Biochemist: The target is an SDR family NAD(P)-dependent oxidoreductase from Spirochaetaceae, with this sequence: MNKTVLIIGSETLLGRKLIEVYLNSGCKVIAPVMTSQETMKESEKKNLLVIPWNRGSLVSAKTVYRESIRVFGTLDQAIIVNPELSSTPAFEDIDTEVMDELLNIYIHGTLYLIREILNYFKSKESGTLVFAETEKGLSPTAVLPSLISGSFHNTVEGLLLTDLEGLKSCAFTSRLTEMEDYAQFIRGILESDDPKINGEWLLFSEKKNLFQSLPILKRK

The starting minibinder is: SNYDDLEEWEIWAPMVYMIELDEEQVDDLYDEIVEELTEALGTDDFEVKINANGDMIVVTFYMDVLVYNEEEAEEVAEEAIDVINEVVEKWMN

This is the structural model for those sequences.
């Protein structure tokens, strides 16, 4: 059955590839975009909803999931790509009001949306919350980008350790930069609907003609 | 070796292949994978699932093993993955 999928991070290459991959598979896709971006001109696609999202606003986070439900009737899965902060001045030169705004947009905004989606999934006792990292192979070169990436990672670790009774969660990370292949790997694993995914980090890797996770080993 | 030192480990390994197979082909692939794994591992005490969805399949290997440490469990998993990949690569040509 085709799902309704919320994809956060359309400003990233992975996010754009995920939108494309899920639309091509026949899913309904919601793609929130920041109001400062002039993206997603394609309103011709029946199964794509592009909506404005002000990351720094809790009201905007509530609107995102409510519009998803209003237009498509449900939300089955949310895939949240770690936010990318493109560039900043040297840390000691950043205006503190600019610093506060960046933290609000990239940390608080991410948390607001996760919280609203999780509450919705809990209220309907179903849903899959998915996280994806894209920073593999990149060394952090600045303080705020490093903090934002680290806060995302640690938030995910905390959520994966939480028993979300009736809900599923998992996370993906990658050693590779091929975002088309990474998006297909994510889709394939999620569509297999294997309950062992729940609570796991899956590392995207490539060996010849296969997209694999490292094997998961658990002592009983 | 002392049997009291054995540990039980669960192996779970998913593999994604970009190949389109119909139901008969999936059944044939499954049979070949199980045959090759049984020969390589010396046992049939494992599970394999193949999920086909249009342009891709997901092959998942599951096995509980009794070994002395995590490294030995990892070696079993890596052998299984290599066997599965060799079988599927023949099908992708």
């Amino acid at each position: 059955m085709n799902k309704t999928v919320l994809i956060i991070g359309s400003e990233t290459l992975l996010g754009r590839k995920l939108i494309e991959v899920y639309l091509n598979s026949g899913c309904k896709v919601i793609a929130p975009v920041m109001t400062s971006q002039e993206t997603m001109k394609e309103s011709e696609k029946k199964n794509l909803l592009v909506i404005p999202w002000n990351r720094g606003s809790l009201v905007s986070a509530k609107t995102v999931y409510r519009e998803s439900i209003r237009v498509f009737g449900t939300l089955d899965q949310a895939i949240i790509v770690n936010p990318e902060l493109s560039s900043t001045p040297a840390f000691e030169d950043i205006d503190t009001e600019v610093m506060d705004e960046l933290l609000n947009i990239y940390i608080h905004g991410t948390l607001y949306l996760i919280r609203e989606i999780l509450n919705y999934f809990k209220s309907k006792e179903s849903g899959t919350l998915v996280f994806a990292e894209t920073e593999k192979g990149l060394s952090p070169t600045a303080v705020l980008p490093s903090l934002i990436s680290g806060s995302f990672h640690n938030t995910v670790e905390g959520l994966l350790l939480t028993d979300l009774e009736g809900l599923k969660s998992c996370a993906f990370t990658s050693r590779l930069t091929e975002m088309e292949d990474y998006a297909q790997f994510i889709r394939g694993i999620l569509e297999s609907d294997d309950p062992k995914i729940n609570g796991e980090w899956l590392l995207f890797s490539e060996k010849k003609n296969l997209f694999q996770s490292l094997p998961i080993l658990k002592r009983k | 070796s002392n049997y009291d030192d054995l540990e039980e480990w669960e192996i779970w390994a998913p593999m994604v292949y970009m190949i389109e197979l119909d139901e008969e082909q999936v059944d044939d692939l499954y049979d070949e994978i199980v045959e090759e794994l049984t020969e390589a591992l010396g046992t049939d005490d494992f599970e394999v699932k193949i999920n086909a969805n249009g342009d891709m399949i997901v092959v998942t290997f599951y096995m509980d093993v009794l070994v002395y440490n995590e490294e030995e469990a990892e070696e079993v998993a890596e052998e299984a993955i290599d066997v599965i990949n060799e079988v599927v690569e023949k099908w992708m040509n």

Structural biologist: The structures and binding effects here, however plausible, are computed predictions, not measurements.

Biochemist: In the first round, do the binder swaps Pro14Tyr, Val16Phe and Tyr62His weaken or strengthen the association?

Structural biologist: They are predicted to weaken it. Tyr14, on the binder's first strand, reaches target Asp194, Ile197 and Leu202, while Phe16 trades target Ile189 for Gln184. Tyr14 hydrogen-bonds to Asp194, but binder positions 12 and 62 both lose their bonds to it. The new ring may displace useful neighbours, though no swap is tested alone.

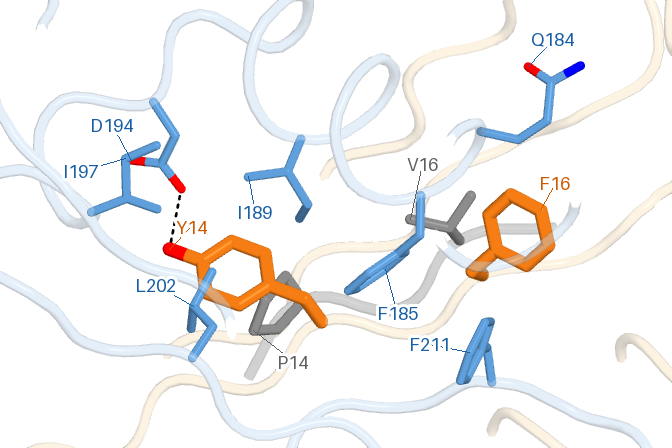
Pro14Tyr and Val16Phe, with old side chains gray, new ones orange and target residues, including Phe185, Ile189 and Asp194, blue. These views use one predicted model apiece and draw its polar contacts as dashes; the text follows the consensus of the predictions, so the two can differ.

Biochemist: Back on the starting design, how does binding shift, if at all, with Glu10Asp, Met56Trp, Ala77Val and Met92Asp?

Structural biologist: Predicted binding shifts sharply downward, and no reliable complex emerges. Originally, binder Glu10 pairs with target Lys196, while Met56, Ala77 and Met92 rest against target Gly188, Pro215 and Asn209, respectively. Extra bulk at 56 or 77 might not fit.

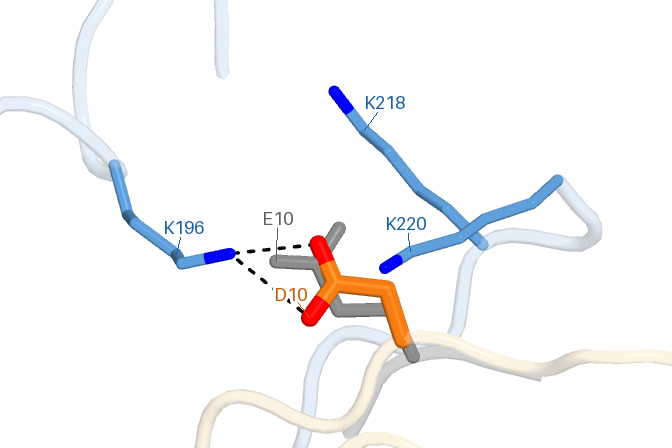
Glu10Asp beside target Lys196, Lys218 and Lys220.

Biochemist: Would Glu10Asp, Val16Ala and Met56Ser count as affinity-maturing?

Structural biologist: No, they erode predicted affinity, and the binder's placement is uncertain. Binder Val16 normally sits among target Phe185, Ile189 and Phe211, and Met56 lies along the target helix around Arg187. Shrinking both probably gives up hydrophobic packing.

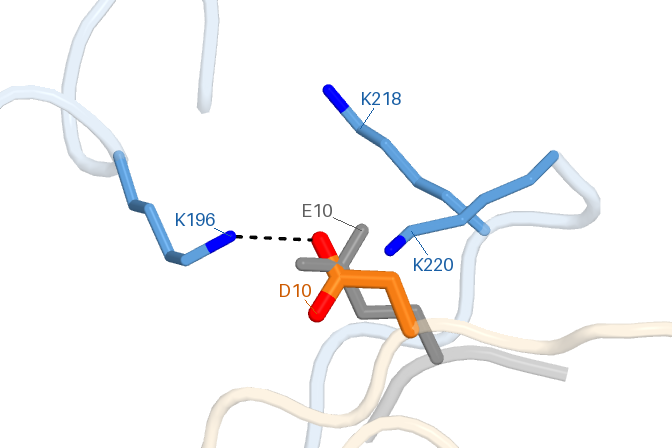
Glu10Asp with target Lys196, Lys218 and Lys220.

Biochemist: Does Trp9Val make this a weaker binder?

Structural biologist: No, a stronger one in the prediction, so the swap is kept. Trp9 touches target Leu217, Lys218 and Arg219, whereas valine touches only Leu217. Binder Glu70 and Ala73, on the second helix, now reach that leucine too. Valine suits strands, and its smaller size may let the helix close in.

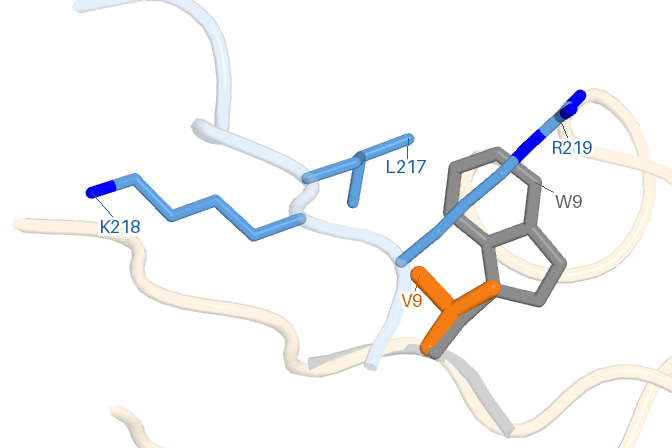
Trp9Val beside target Leu217, Lys218 and Arg219.

Biochemist: Does a variant with Ile11Val, Asn51Thr, Asp55Asn and Val58Ala outperform the best design so far?

Structural biologist: No, it is predicted to underperform badly, with no dependable bound arrangement. The swaps trim binder side chains lying against target Leu217, Gly188 and Ser192, and remove the charge paired with target Arg187. Any of these could contribute.

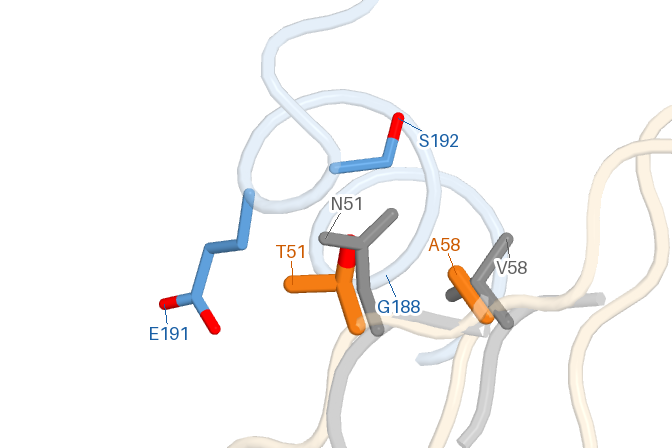
Val58Ala and Asn51Thr near target Gly188, Glu191 and Ser192.

Biochemist: Is the Val58Glu variant worse at binding than the best design so far?

Structural biologist: Yes, far worse by prediction. Val58, on the binder's third strand, fits against Gly188 and Ser192 of the target helix. The variant can't be placed with confidence, but burying a longer, charged side chain in that snug spot is probably costly.

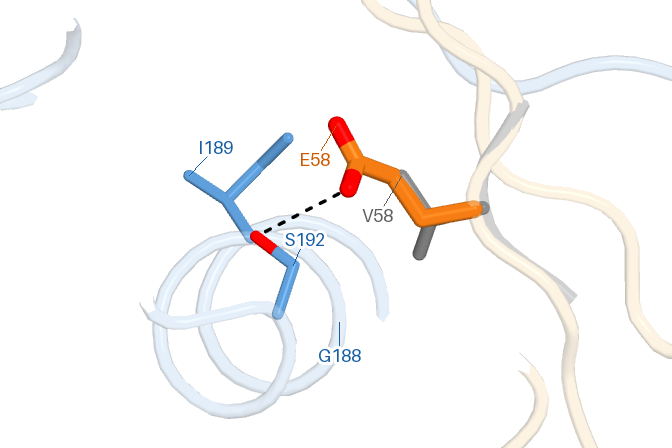
Val58Glu facing target Gly188, Ile189 and Ser192.

Biochemist: Does Glu10Asp alone weaken or strengthen the association?

Structural biologist: It does neither, as modelled, so Glu10 stays. Aspartate keeps the backbone hydrogen bond to target Lys218 and forms a salt bridge with target Lys220 instead of Lys196. Either acid seems to find a lysine, which suggests the earlier losses involving this swap depend on its companions.

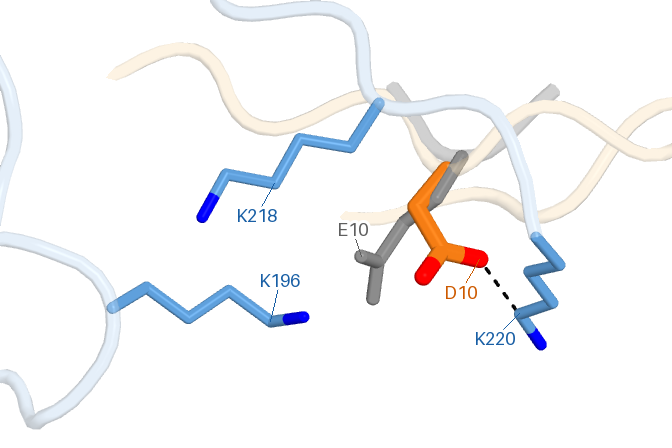
Glu10Asp among target Lys196, Lys218 and Lys220.

Biochemist: Can you tell me whether binding shifts with Trp12Phe?

Structural biologist: Computed binding shifts upward, and Phe12 is carried forward. It gives up the hydrogen bond to target Asp194 and the contact with Leu202, yet still nestles against target Asp194, Lys196, Ile197 and Ile216. The smaller ring may fit more comfortably, though the contacts don't establish why.

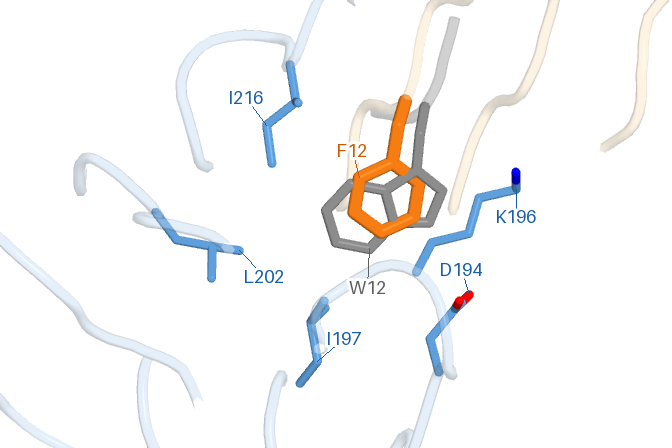
Trp12Phe among target Asp194, Lys196, Ile197, Leu202 and Ile216.

Biochemist: Would Glu10Asn, Phe12Trp, Val16Leu and Asn51Lys mature affinity?

Structural biologist: No, expected affinity erodes severely, leaving no trustworthy complex to inspect. This round restores the less favored tryptophan, removes the charge facing target Lys196, enlarges the side chain against target Phe185 and puts a lysine by target Ser192. Their effects can't be separated.

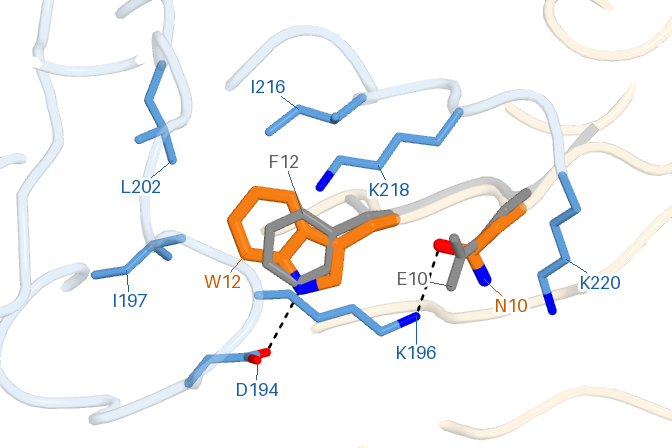
Phe12Trp and Glu10Asn near target Asp194, Lys196, Ile216 and Lys220.

Biochemist: Does Ile11Tyr make the binder weaker?

Structural biologist: Yes, much weaker in the prediction. Ile11 leans on target Leu217, but tyrosine finds no lasting partner. Binder Glu8 and Pro14 also lose backbone hydrogen bonds to target Lys220 and Ser213, so the bulky ring seems to disturb strand pairing on both sides.

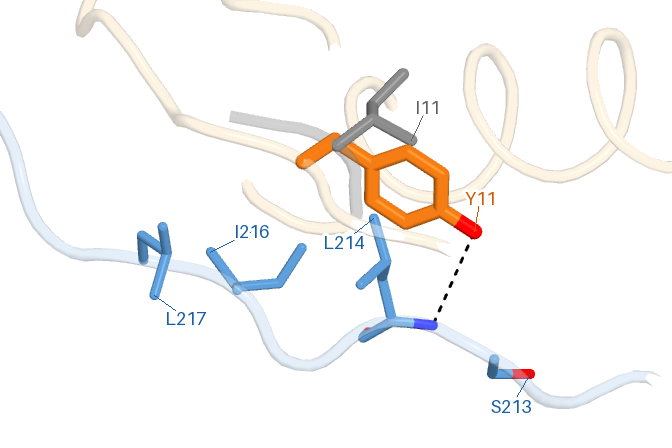
Ile11Tyr near target Ser213, Leu214, Ile216 and Leu217.

Biochemist: With Tyr3Asp, Asp28Ala, Asn51Phe and Glu79Lys, does the binder outperform the best design so far?

Structural biologist: Yes, it is predicted to, and all four swaps are kept. On the binder's second strand, Asn51 touches only target Ser192, while Phe51 covers Glu191 as well. The other three positions make no steady target contact before or after. Broader packing is a plausible cause, but this round doesn't isolate it.

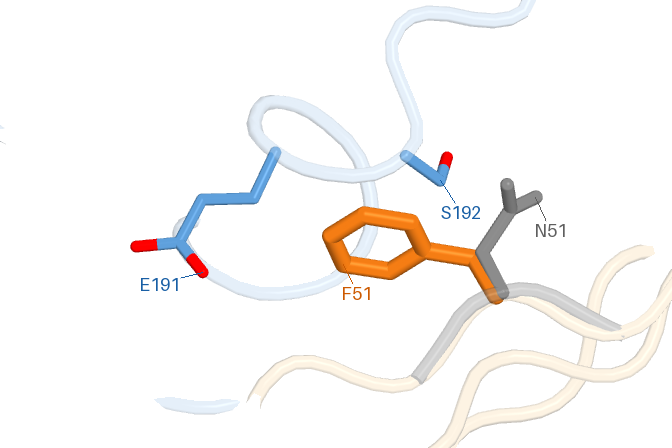
Asn51Phe beside target Glu191 and Ser192.

Biochemist: Is a variant with Glu8Phe, Val16Tyr, Ala73Tyr and Ala77Leu worse than that design?

Structural biologist: Yes, its modelled binding is far worse. Tyr16 gains a hydrogen bond to target Asp181, but the binder shifts, losing backbone bonds to target Phe211, Ile216 and Lys220. Binder positions 73 and 77 also leave target Leu217 and Pro215. The combined bulk probably pries the interface apart.

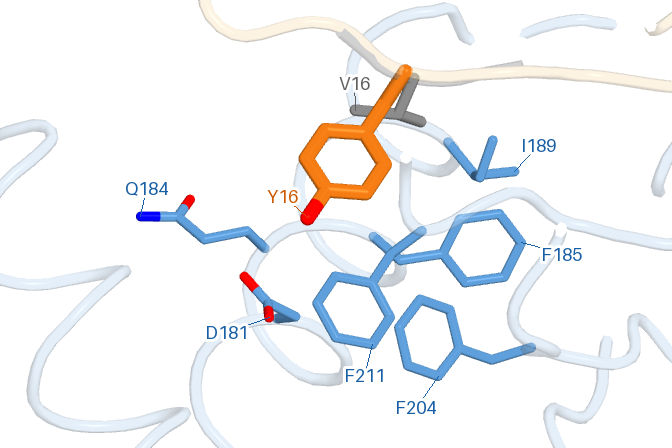
Val16Tyr near target Asp181, Gln184, Phe185 and Phe211.

Biochemist: Does Asp55Asn strengthen or weaken the association?

Structural biologist: It is predicted to weaken it greatly. Asp55, in a binder loop, forms a salt bridge with target Arg187, while asparagine holds no stable contact. The two are nearly the same size, so the charge appears to be what matters.

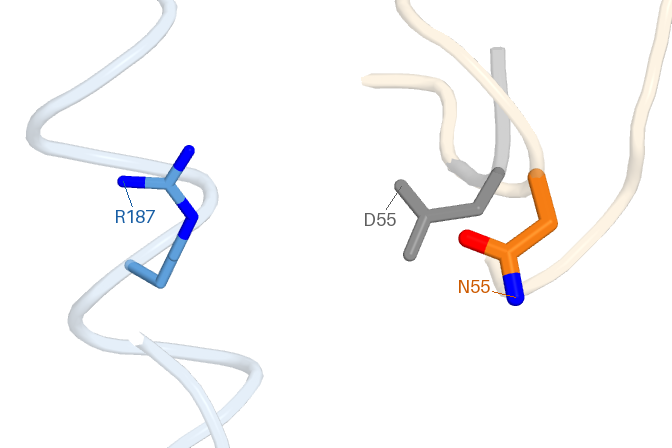
Asp55Asn beside target Arg187.

Biochemist: How does binding shift, if at all, with Glu89Asp?

Structural biologist: Predicted binding doesn't shift appreciably, and the swap is set aside. Glu89, on the binder's second helix, hydrogen-bonds to target Asn209, which the shorter aspartate only grazes. That bond seems dispensable here.

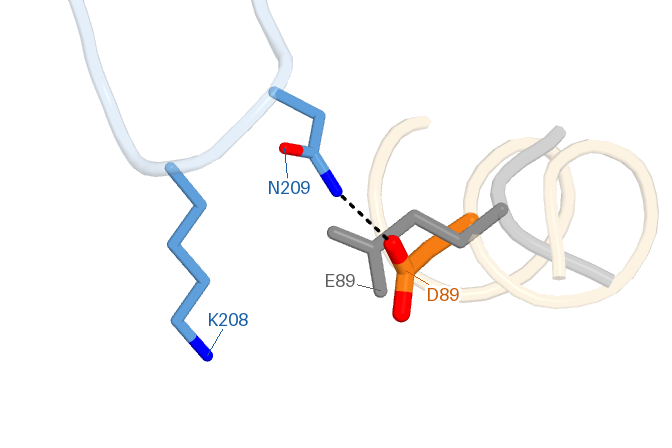
Glu89Asp near target Lys208 and Asn209.

Biochemist: Would Glu7Trp, Glu8Gln, Phe51Tyr and Glu70Tyr be considered affinity-maturing?

Structural biologist: No, computed affinity stays flat, and none is kept. Trp7 still touches target Arg219 but loses the salt bridge, while Tyr51 adds a hydrogen bond to target Glu191. Gln8 retains the backbone bond to target Lys220, and Tyr70 stays against target Leu217. Gains and losses may cancel, or each may be small.

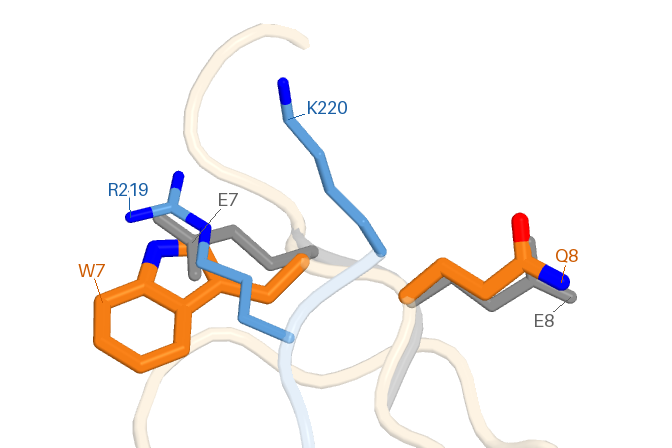
Glu8Gln and Glu7Trp beside target Arg219 and Lys220.

Biochemist: Does Glu75Ala make it a weaker binder?

Structural biologist: No, predicted binding is essentially unchanged, and Glu75 stays. Neither side chain at this position on the binder's second helix engages the target, which probably explains the indifference.

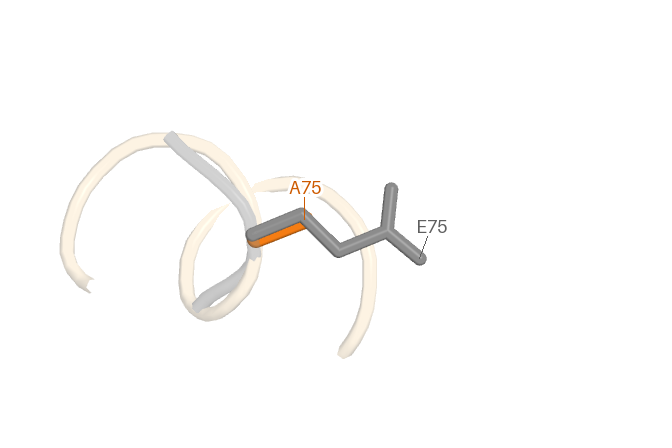
Glu75Ala, with no target residue close enough to be drawn.

Biochemist: Do Thr60Ser, Asn85Asp and Glu89Asp together outperform the best design so far?

Structural biologist: Yes, they do in the prediction, and all three are kept. Binder position 60 still just brushes target Asp194, and 85 still rests on target Leu210. Asp89 keeps the hydrogen bond to target Asn209 and adds a salt bridge with target Lys208, while binder Tyr17 now reaches Asn209. Since Glu89Asp alone is neutral, the gain seems to need at least one of the other swaps.

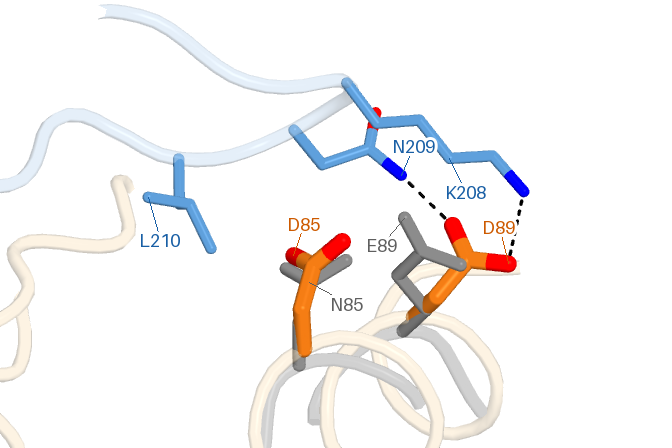
Asn85Asp and Glu89Asp near target Lys208, Asn209 and Leu210.

Biochemist: Which design is best overall?

Structural biologist: That one, with predicted binding far better than at the start. It carries Tyr3Asp, Trp9Val, Trp12Phe, Asp28Ala, Asn51Phe, Thr60Ser, Glu79Lys, Asn85Asp and Glu89Asp: SNDDDLEEVEIFAPMVYMIELDEEQVDALYDEIVEELTEALGTDDFEVKIFANGDMIVVSFYMDVLVYNEEEAEEVAEKAIDVIDEVVDKWMN

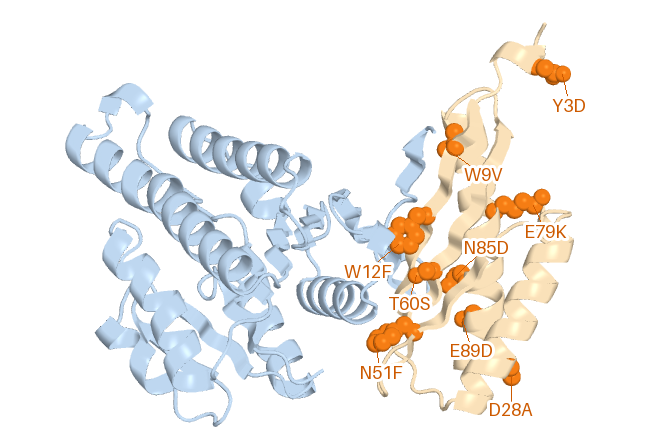
The whole final complex, with the target pale blue, the binder pale orange and side chains that differ from the start as orange spheres.

Biochemist: So what does this target want from a binder?

Structural biologist: The predictions favor a first strand whose backbone pairs with the target between Phe211 and Lys220, carrying hydrophobic side chains of restrained size. That means binder Val9 and Ile11 against target Leu217, Phe12 against target Ile197 and Ile216, and Val16 against target Phe185 and Phe211, though position 16 only ever changes alongside others.

Along the target helix, they favor a compact, nonpolar residue at binder position 58 and a negative charge at 55 for target Arg187, and they accommodate an aromatic ring at 51. Acids at binder positions 10 and 89 complement the target's lysines, with either length acceptable at 10.

They argue against neutralizing binder Asp55, putting glutamate at 58 or tyrosine at 11, and adding bulk at 16, 73 and 77 together. A larger side chain with more contacts is not necessarily better: at 9 and 12, replacing tryptophan with something smaller improves predicted binding.